Mutating a minibinder against an integrase

Target integrase: MQHYFLEQTKTELRLRNYSPKTVKSYLACLADFFAYLSDNPENFNLDKIKQYLLLKQSKGYAPQTVNLYLNAVKFFYYDVLKNCQKIDIKFAKTSKKLPIVLSRAEIALILDQIKNTKHWLMVALAYGAGLRVSEVVSLKAGDIQPDELTIHLKDAKGKKDRLTIIPEKLKNNLYSLVKDRDGGEPLFESERGGRLTERTAQAVFEKALKLSGLKKNATFHSLRHSFATHLLENGTDVRFVQELLGHANIRTTQIYTHVTNPAIKNIKSPF

Starting binder: QSPIQRYFNLIFVKLMDHSEDIEENGFSEEIKEIVEKFMDEFNKLYEKYRSSGPSNEEEIMKELMEFFSKFQEFEEENQ

A model of the two together, with the target as the first chain:
């Protein structure tokens, strides 16, 4: 019974072009939810759904995590089972918090704590190019165009590749790192072989933050937040910032912007 | 950095994070369209801010807070 519904959910997620990471996350959430129910999941029970989510919240799960469980449950009932009964549950805590943004000075303090040159470059590039942690660790040598000061990010979902920018001050470091390497090789290699992991990248940042003495509860993702806001402050058009971050608006069927490689290449990194 | 620019920056990051959540969590097409409408409204307001002189900042701040309040209500209703 549980395996049947998990397979149906997997199929539906894949048909809608959900990322492999999202598919894995939703299936894990639903496996846990189905175990909690102990009953046929087709029997819609809003009170049990509420109790389940309140249990997760009471265990101290981050609001984003609780929302992930809620979204997975909603997808199952709405999209897999085609059930139209309302799941009217709110978690107000998530919407009340303001994100953490680091100043250029604070980023410099954090970077000063990183003595490993490869790790320093990884964190500097994540900020200077606005990369997700998953994107920075997945970079290959062939993705880097140092002469053009661009990175070609390939979308595993196959929708559209995007370009982002490289800080001019990192040009020579990146030249040295890609020199004489096959384009398919990981840009940031682990000592054990293969690419650095997301956890390693996050740990590097967390250690550097602690050593910097800064009292903000920043995370690796704060580097990407800071890239975005610093470009905005510099007068970069919001639509170009959205494009660099990979948030292209589907409704941009507007007659036209040639928001293409030439326009993007003229944007200077905040680093 | 002016206080109003700081609020624009923080609200932009919040919209950005919400768009990333949609990409990863697969919200309905209706929700995607609503979030895109919020992004379009934000862009217009920010362009108004950039083109305005200091005398209009109080009006723009009111509009920004109204925008943010609407977005927060949407987030709460659709979490």
């Amino acid at each position: 019974m549980q395996h049947y519904f998990l397979e149906q959910t997997k199929t539906e997620l894949r048909l809608r072009n959900y990322s492999p990471k999202t598919v894995k996350s939703y299936l894990a959430c639903l496996a846990d939810f189905f175990a909690y129910l102990s009953d046929n999941p087709e029997n819609f029970n809003l009170d049990k759904i509420k109790q389940y989510l309140l249990l997760k919240q009471s265990k101290g799960y981050a609001p984003q995590t609780v929302n992930l469980y809620l979204n997975a449950v909603k997808f199952f009932y709405y999209d897999v089972l085609k059930n139209c009964q309302k799941i009217d549950i709110k978690f107000a805590k998530t919407s009340k918090k303001l994100p953490i943004v680091l100043s250029r000075a604070e980023i410099a303090l954090i970077l000063d704590q990183i003595k490993n040159t490869k790790h320093w470059l990884m964190v500097a590039l994540a900020y200077g190019a606005g990369l997700r942690v998953s994107e920075v660790v997945s970079l290959k040598a062939g993705d880097i165009q140092p002469d053009e000061l661009t990175i070609h990010l390939k979308d595993a979902k196959g929708k559209k590749d995007r370009l982002t920018i490289i800080p001019e001050k990192l040009k020579n470091n990146l030249y040295s790192l890609v020199k004489d390497r096959d384009g398919g090789e990981p840009l940031f290699e682990s000592e054990r072989g293969g690419r650095l992991t997301e956890r390693t990248a996050q740990a590097v940042f967390e250690k550097a933050l602690k050593l910097s003495g800064l009292k903000k509860n920043a995370t690796f993702h704060s580097l990407r937040h800071s890239f975005a806001t610093h470009l905005l402050e510099n007068g970069t058009d919001v639509r170009f910032v959205q494009e660099l971050l990979g948030h292209a608006n589907i409704r941009t069927t507007q007659i036209y912007t040639h928001v293409t490689n030439p326009a993007i290449k003229n944007i200077k990194s905040p680093f | 950095q002016s206080p109003i620019q700081r609020y624009f920056n923080l609200i932009f990051v919040k919209l950005m994070d919400h768009s990333e959540d949609i990409e990863e969590n697969g919200f309905s097409e209706e929700i995607k369209e609503i979030v895109e409408k919020f992004m379009d409204e934000f862009n217009k307001l920010y362009e108004k801010y950039r083109s305005s002189g200091p005398s209009n900042e109080e009006e723009i701040m009111k509009e920004l807070m109204e925008f943010f309040s609407k977005f927060q209500e949407f987030e709460e209703e659709n979490q």

All structures and binding outcomes described here came from computational prediction, and none was measured experimentally.

The binder had 79 residues and three helices. Its first helix lay along the target's His221, His225, Thr229 and Glu233 and reached Arg132, Arg224 and His247. Binder Phe12 sat among target Ala228, Leu232, Val238, Val241 and Gln242, while Phe42 and Tyr46 on the second helix also covered Val238. Each mutant was built on the current lead, initially this design, and compared with it.

Leu10Met/Val13Arg/Glu36Ser was predicted to be neutral and was not kept. In the first helix, Val13 had rested against target Pro99 and His225, whereas arginine lay against Thr229 and Leu232 in a shifted pose. Met10 made no steady contact, and Ser36 in the second helix exchanged packing on target Asn249 for a hydrogen bond to Arg251. Gains and losses may have balanced.

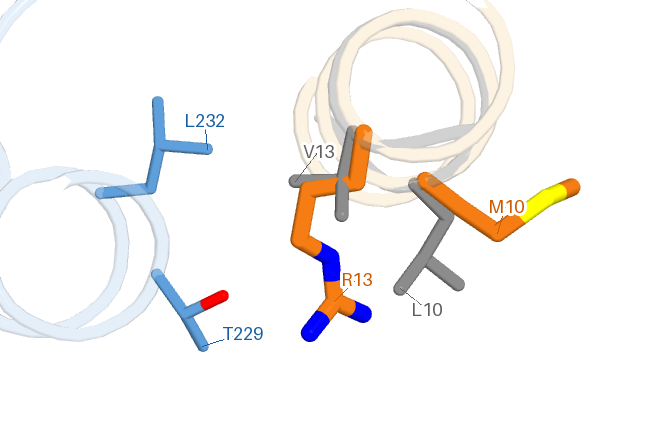
Val13Arg and Leu10Met near target Thr229 and Leu232, with old side chains gray, new ones orange and target residues blue. These views use one predicted model apiece and draw its polar contacts as dashes; only those that persist from model to model count as bonds in the text.

Val13Asp/Tyr46Ser was predicted to bind far worse and could not be placed reliably on the target. Tyr46 had covered target Leu232 and Val238 and hydrogen-bonded to the Leu232 backbone, a reach that serine lacks. Aspartate may also have been costly to bury beside target Pro99. Either mutation, or both, could have been responsible.

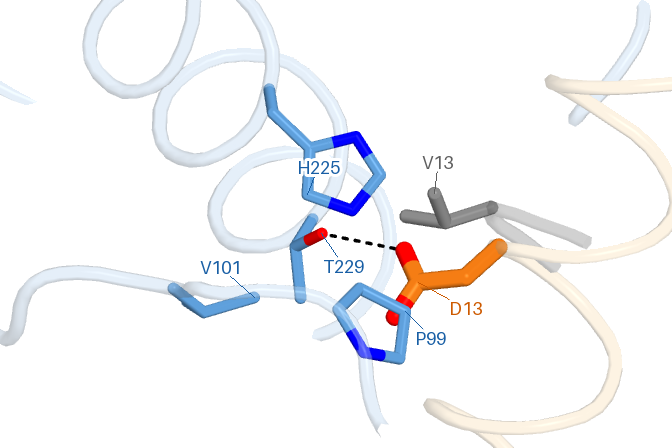
Val13Asp with target Pro99, Val101, His225 and Thr229.

Glu76Trp scored level with the current lead, which stayed in place. This third-helix position traded a salt bridge with target Lys96 for packing against Lys93. The two contacts were perhaps of similar value, or both unimportant.

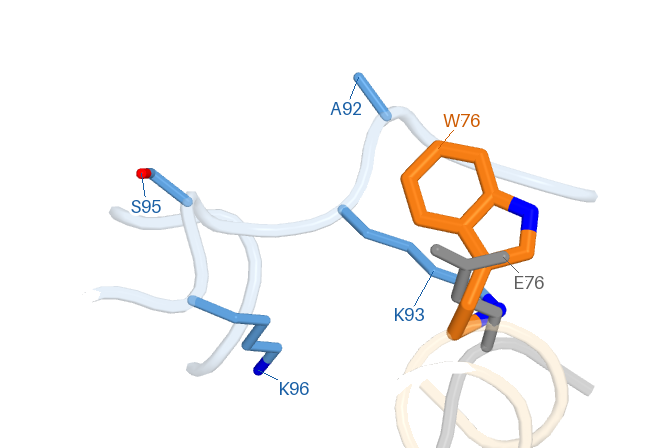
Glu76Trp with target Ala92, Lys93, Ser95 and Lys96.

Met39Gly was predicted to be deleterious. Methionine had packed against target Gln242 from the second helix, but glycine held no steady contact and the pose moved. Glycine both removes the side chain and makes a helix more flexible, and either effect could explain the decline.

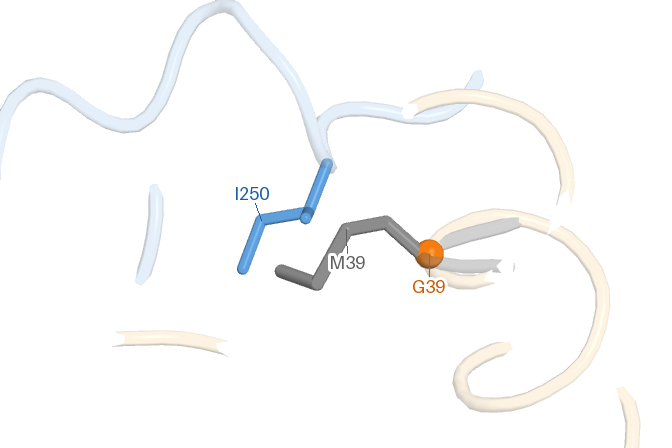
Met39Gly with target Ile250.

With Gly26Asn/Met39Leu, predicted binding was essentially unchanged, and neither mutation was retained. Binder position 26, in a loop, only grazed the target before and after. Leu39 just brushed target Arg239 and Gln242, suggesting that close packing on Gln242 mattered less than having a side chain suited to a helix.

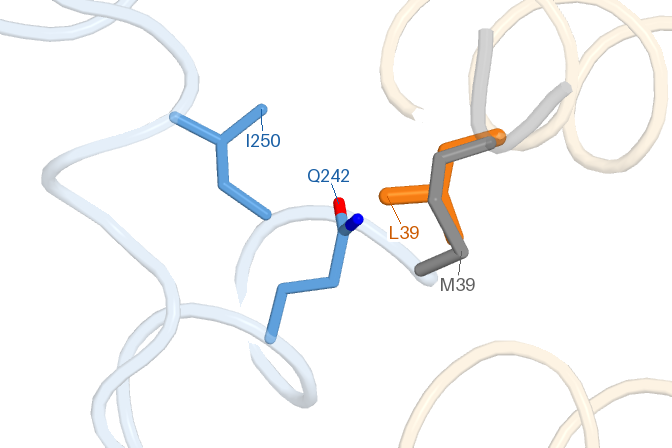
Met39Leu with target Gln242 and Ile250.

Glu20Phe was predicted to bind worse. From the first helix, glutamate had formed a salt bridge with target Arg224 and hydrogen bonds with His221 and His247. Phenylalanine kept only the packing against Arg132, and the pose shifted. A nonpolar ring was probably a poor partner for this cluster of arginines and histidines.

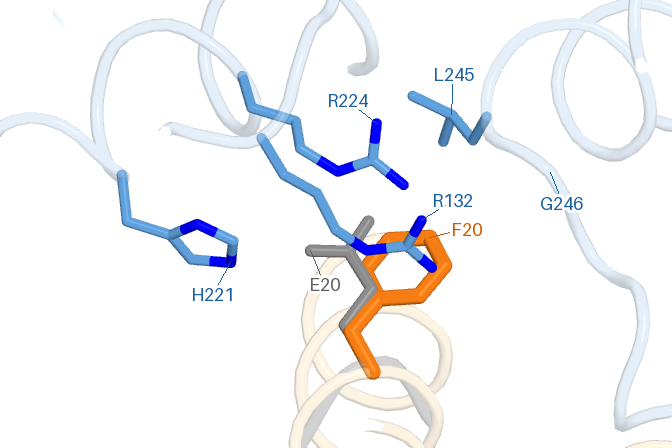
Glu20Phe with target Arg132, His221, Arg224, Leu245 and Gly246.

Glu20Leu/Phe42Gln/Glu47Ser scored below the current lead and adopted a different pose. Leu20 lay against target Arg132 and Gly246 without any of glutamate's polar bonds. In the second helix, Gln42 lost the contact with target Val238, and Ser47 lost a salt bridge with Arg239. The result fitted a need for an acid at position 20, although all three losses could have contributed.

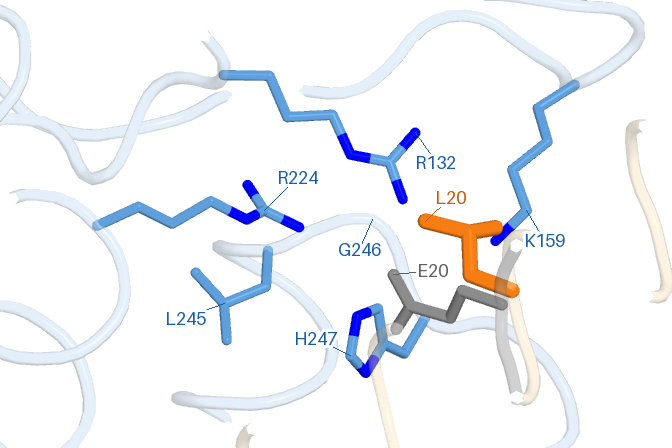
Glu20Leu with target Arg132, Lys159, Arg224, Leu245, Gly246 and His247.

Val13Asn was predicted to bind better and became the current lead. Asparagine preserved valine's packing against target Pro99 and His225 and added hydrogen bonds to Thr229 and the His225 backbone. Binder Phe12 also gained contact with target Leu245, while Met39 left Gln242. A compact, uncharged amide seemed well matched to this spot, since it can donate and accept hydrogen bonds without arginine's length or aspartate's charge.

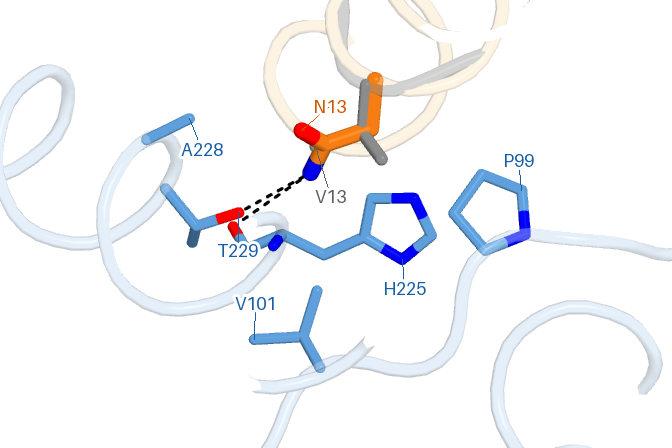
Val13Asn with target Pro99, Val101, His225, Ala228 and Thr229.

Met16Leu/Glu20Asp made little difference to predicted binding and was set aside. Like methionine, Leu16 in the first helix packed against target Leu245 and His247, though it touched Arg224 in place of Gln242. Asp20 lost the hydrogen bond to target His221 but preserved the one to His247, along with the salt bridges that Glu20 now made to Arg132 and Arg224. Charge therefore appeared to matter more than length at position 20.

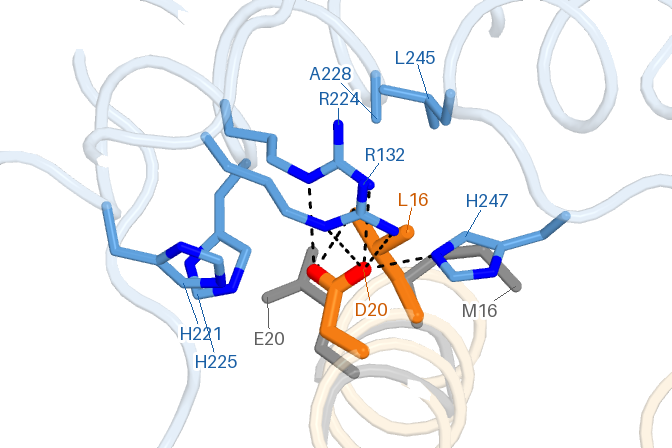
Glu20Asp and Met16Leu with target Arg132, His221, Arg224, His225, Ala228, Leu245 and His247.

Asn9Asp/Glu23Trp/Met39His scored about the same as the current lead and did not replace it. In the first helix, Asp9 still touched target Thr229, but the hydrogen bond to Glu233 gave way to two neighboring negative charges. Trp23 traded a salt bridge with target Arg132 for packing and a backbone hydrogen bond at Ile250, and His39 settled against His247. These new contacts may have offset the losses.

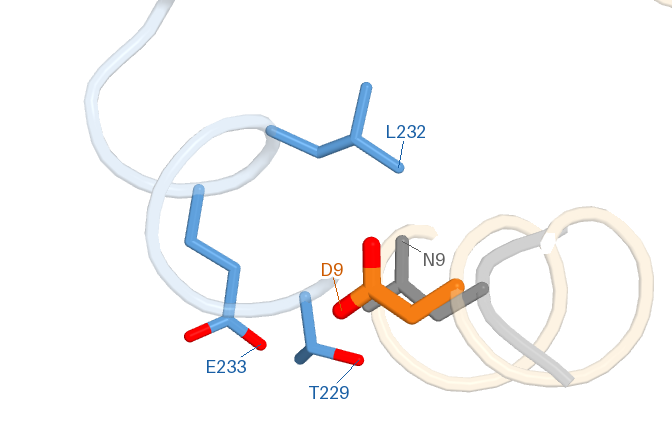
Asn9Asp with target Thr229, Leu232 and Glu233.

Gln5Val/Asp17Tyr was predicted to be deleterious. Both positions lay in the first helix, where Gln5 had only skimmed the target and valine made no steady contact. Asp17 had hydrogen-bonded to target His221 and His225. Tyrosine instead packed against Pro99 and His225 and bonded to the Lys97 backbone, in a shifted pose. Losing the histidine bonds was a plausible cause, but it was not tested alone.

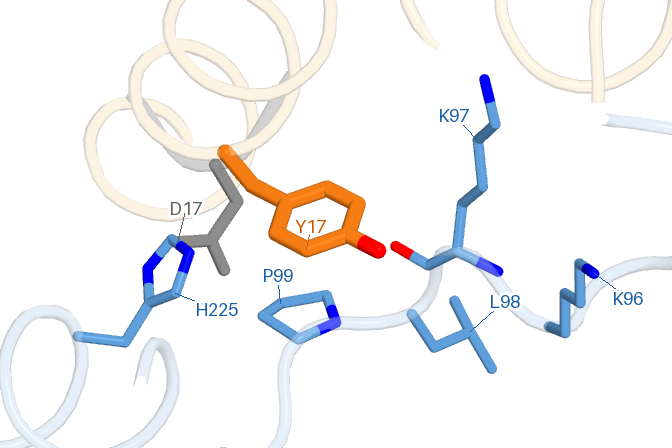
Asp17Tyr with target Lys96, Lys97, Leu98, Pro99 and His225.

Gln1Ser/Lys62Arg scored above the current lead and took its place, with Asn13 retained. At the binder's N-terminus, glutamine had simply packed against target Glu233, and serine added a hydrogen bond to it. Position 62 in the third helix had no steady target contact as either residue. The new bond may have helped, but the two mutations were never separated.

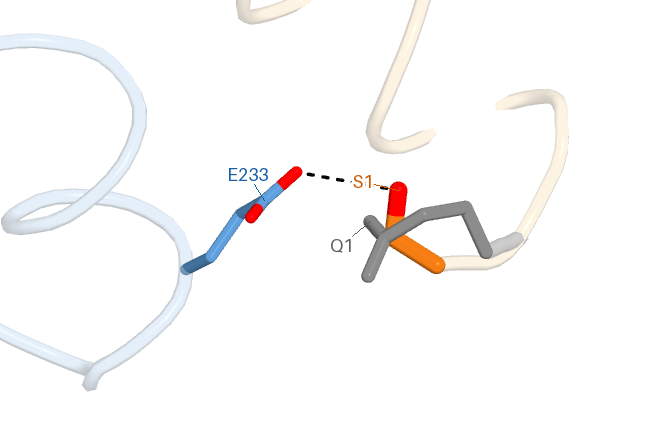
Gln1Ser with target Glu233.

Phe42Met/Glu75Thr was predicted to bind worse. Phe42 had rested on target Val238, whereas methionine only grazed Gln242. The pose moved, and binder Met16 lost target Leu245. Position 75 in the third helix made no steady contact either way. Both mutants that replaced Phe42 had thus declined, suggesting a role for its ring, though both carried other mutations.

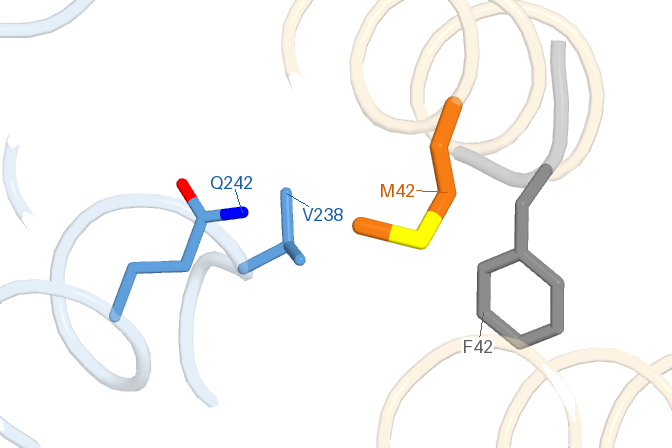
Phe42Met with target Val238 and Gln242.

Asn9Gly/Gly26Leu/Glu36Tyr scored below the current lead, in a shifted pose. Gly9 gave up the hydrogen bond to target Glu233 and most of the contact with Thr229, and it may have loosened the first helix. Tyr36 exchanged a hydrogen bond with target His247 for contacts with Asn249, while Leu26 scarcely reached the target. The individual effects could not be told apart.

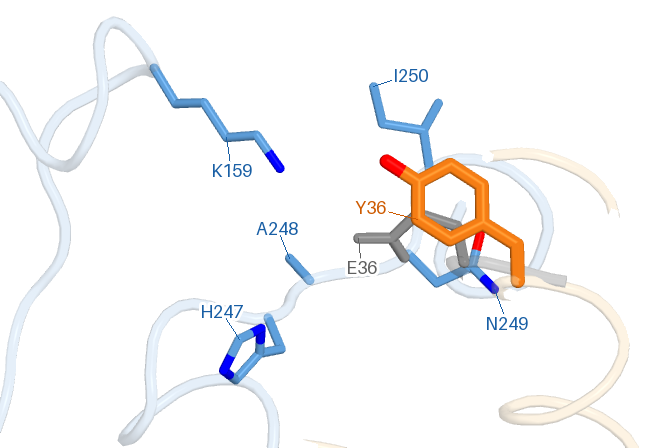
Glu36Tyr with target Lys159, His247, Ala248, Asn249 and Ile250.

Asn9Ala/Met39Leu/Met65Gln was predicted to be beneficial and became the current lead. Ala9 also gave up the bond to target Glu233, but it stayed against Thr229, and alanine favors helices. Leu39 packed against target His247, as Met39 had in the previous lead, and position 65 in the third helix had no steady contact before or after. The pose shifted, bringing binder Phe68 onto target Leu98. The contacts did not clearly explain the gain, and no single mutation could be credited.

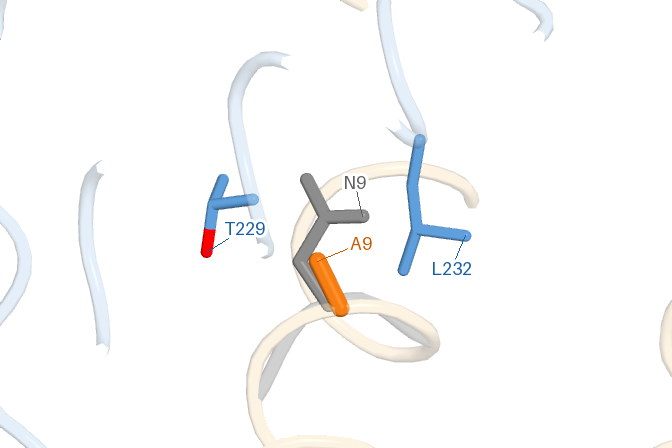
Asn9Ala with target Thr229 and Leu232.

This mutant was the best design overall. It carried Gln1Ser/Asn9Ala/Val13Asn/Met39Leu/Lys62Arg/Met65Gln, had a confidently modelled interface, and was predicted to bind far better than the starting design.

Final binder: SSPIQRYFALIFNKLMDHSEDIEENGFSEEIKEIVEKFLDEFNKLYEKYRSSGPSNEEEIMRELQEFFSKFQEFEEENQ

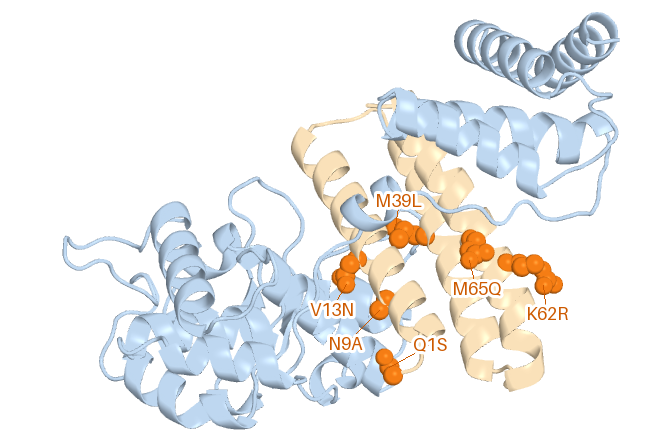
The final complex, with the target pale blue, the binder pale orange and side chains that differ from the start as orange spheres.

The predictions favored a binder that covered the target's Leu232, Val238 and Leu245 with large nonpolar or aromatic side chains, supplied here by Phe12, Met16, Phe42 and Tyr46. Of these, Phe12 was never varied, and position 16 appeared to tolerate leucine. Beside that patch, they favored an acid at binder position 20 for target Arg132 and Arg224, and asparagine at position 13 for His225 and Thr229, the only gain traced to a single mutation. With less certainty, they favored Asp17 facing the target's histidines, Ser1 beside Glu233, and helix-friendly residues at binder positions 9 and 39.

The changes to avoid, by the same predictions, were nonpolar residues at position 20 and glycine at position 39. Glycine at position 9, tyrosine at 17 or 36, aspartate at 13, and the loss of the rings at 42 or 46 were also suspect, although each was seen only alongside other mutations.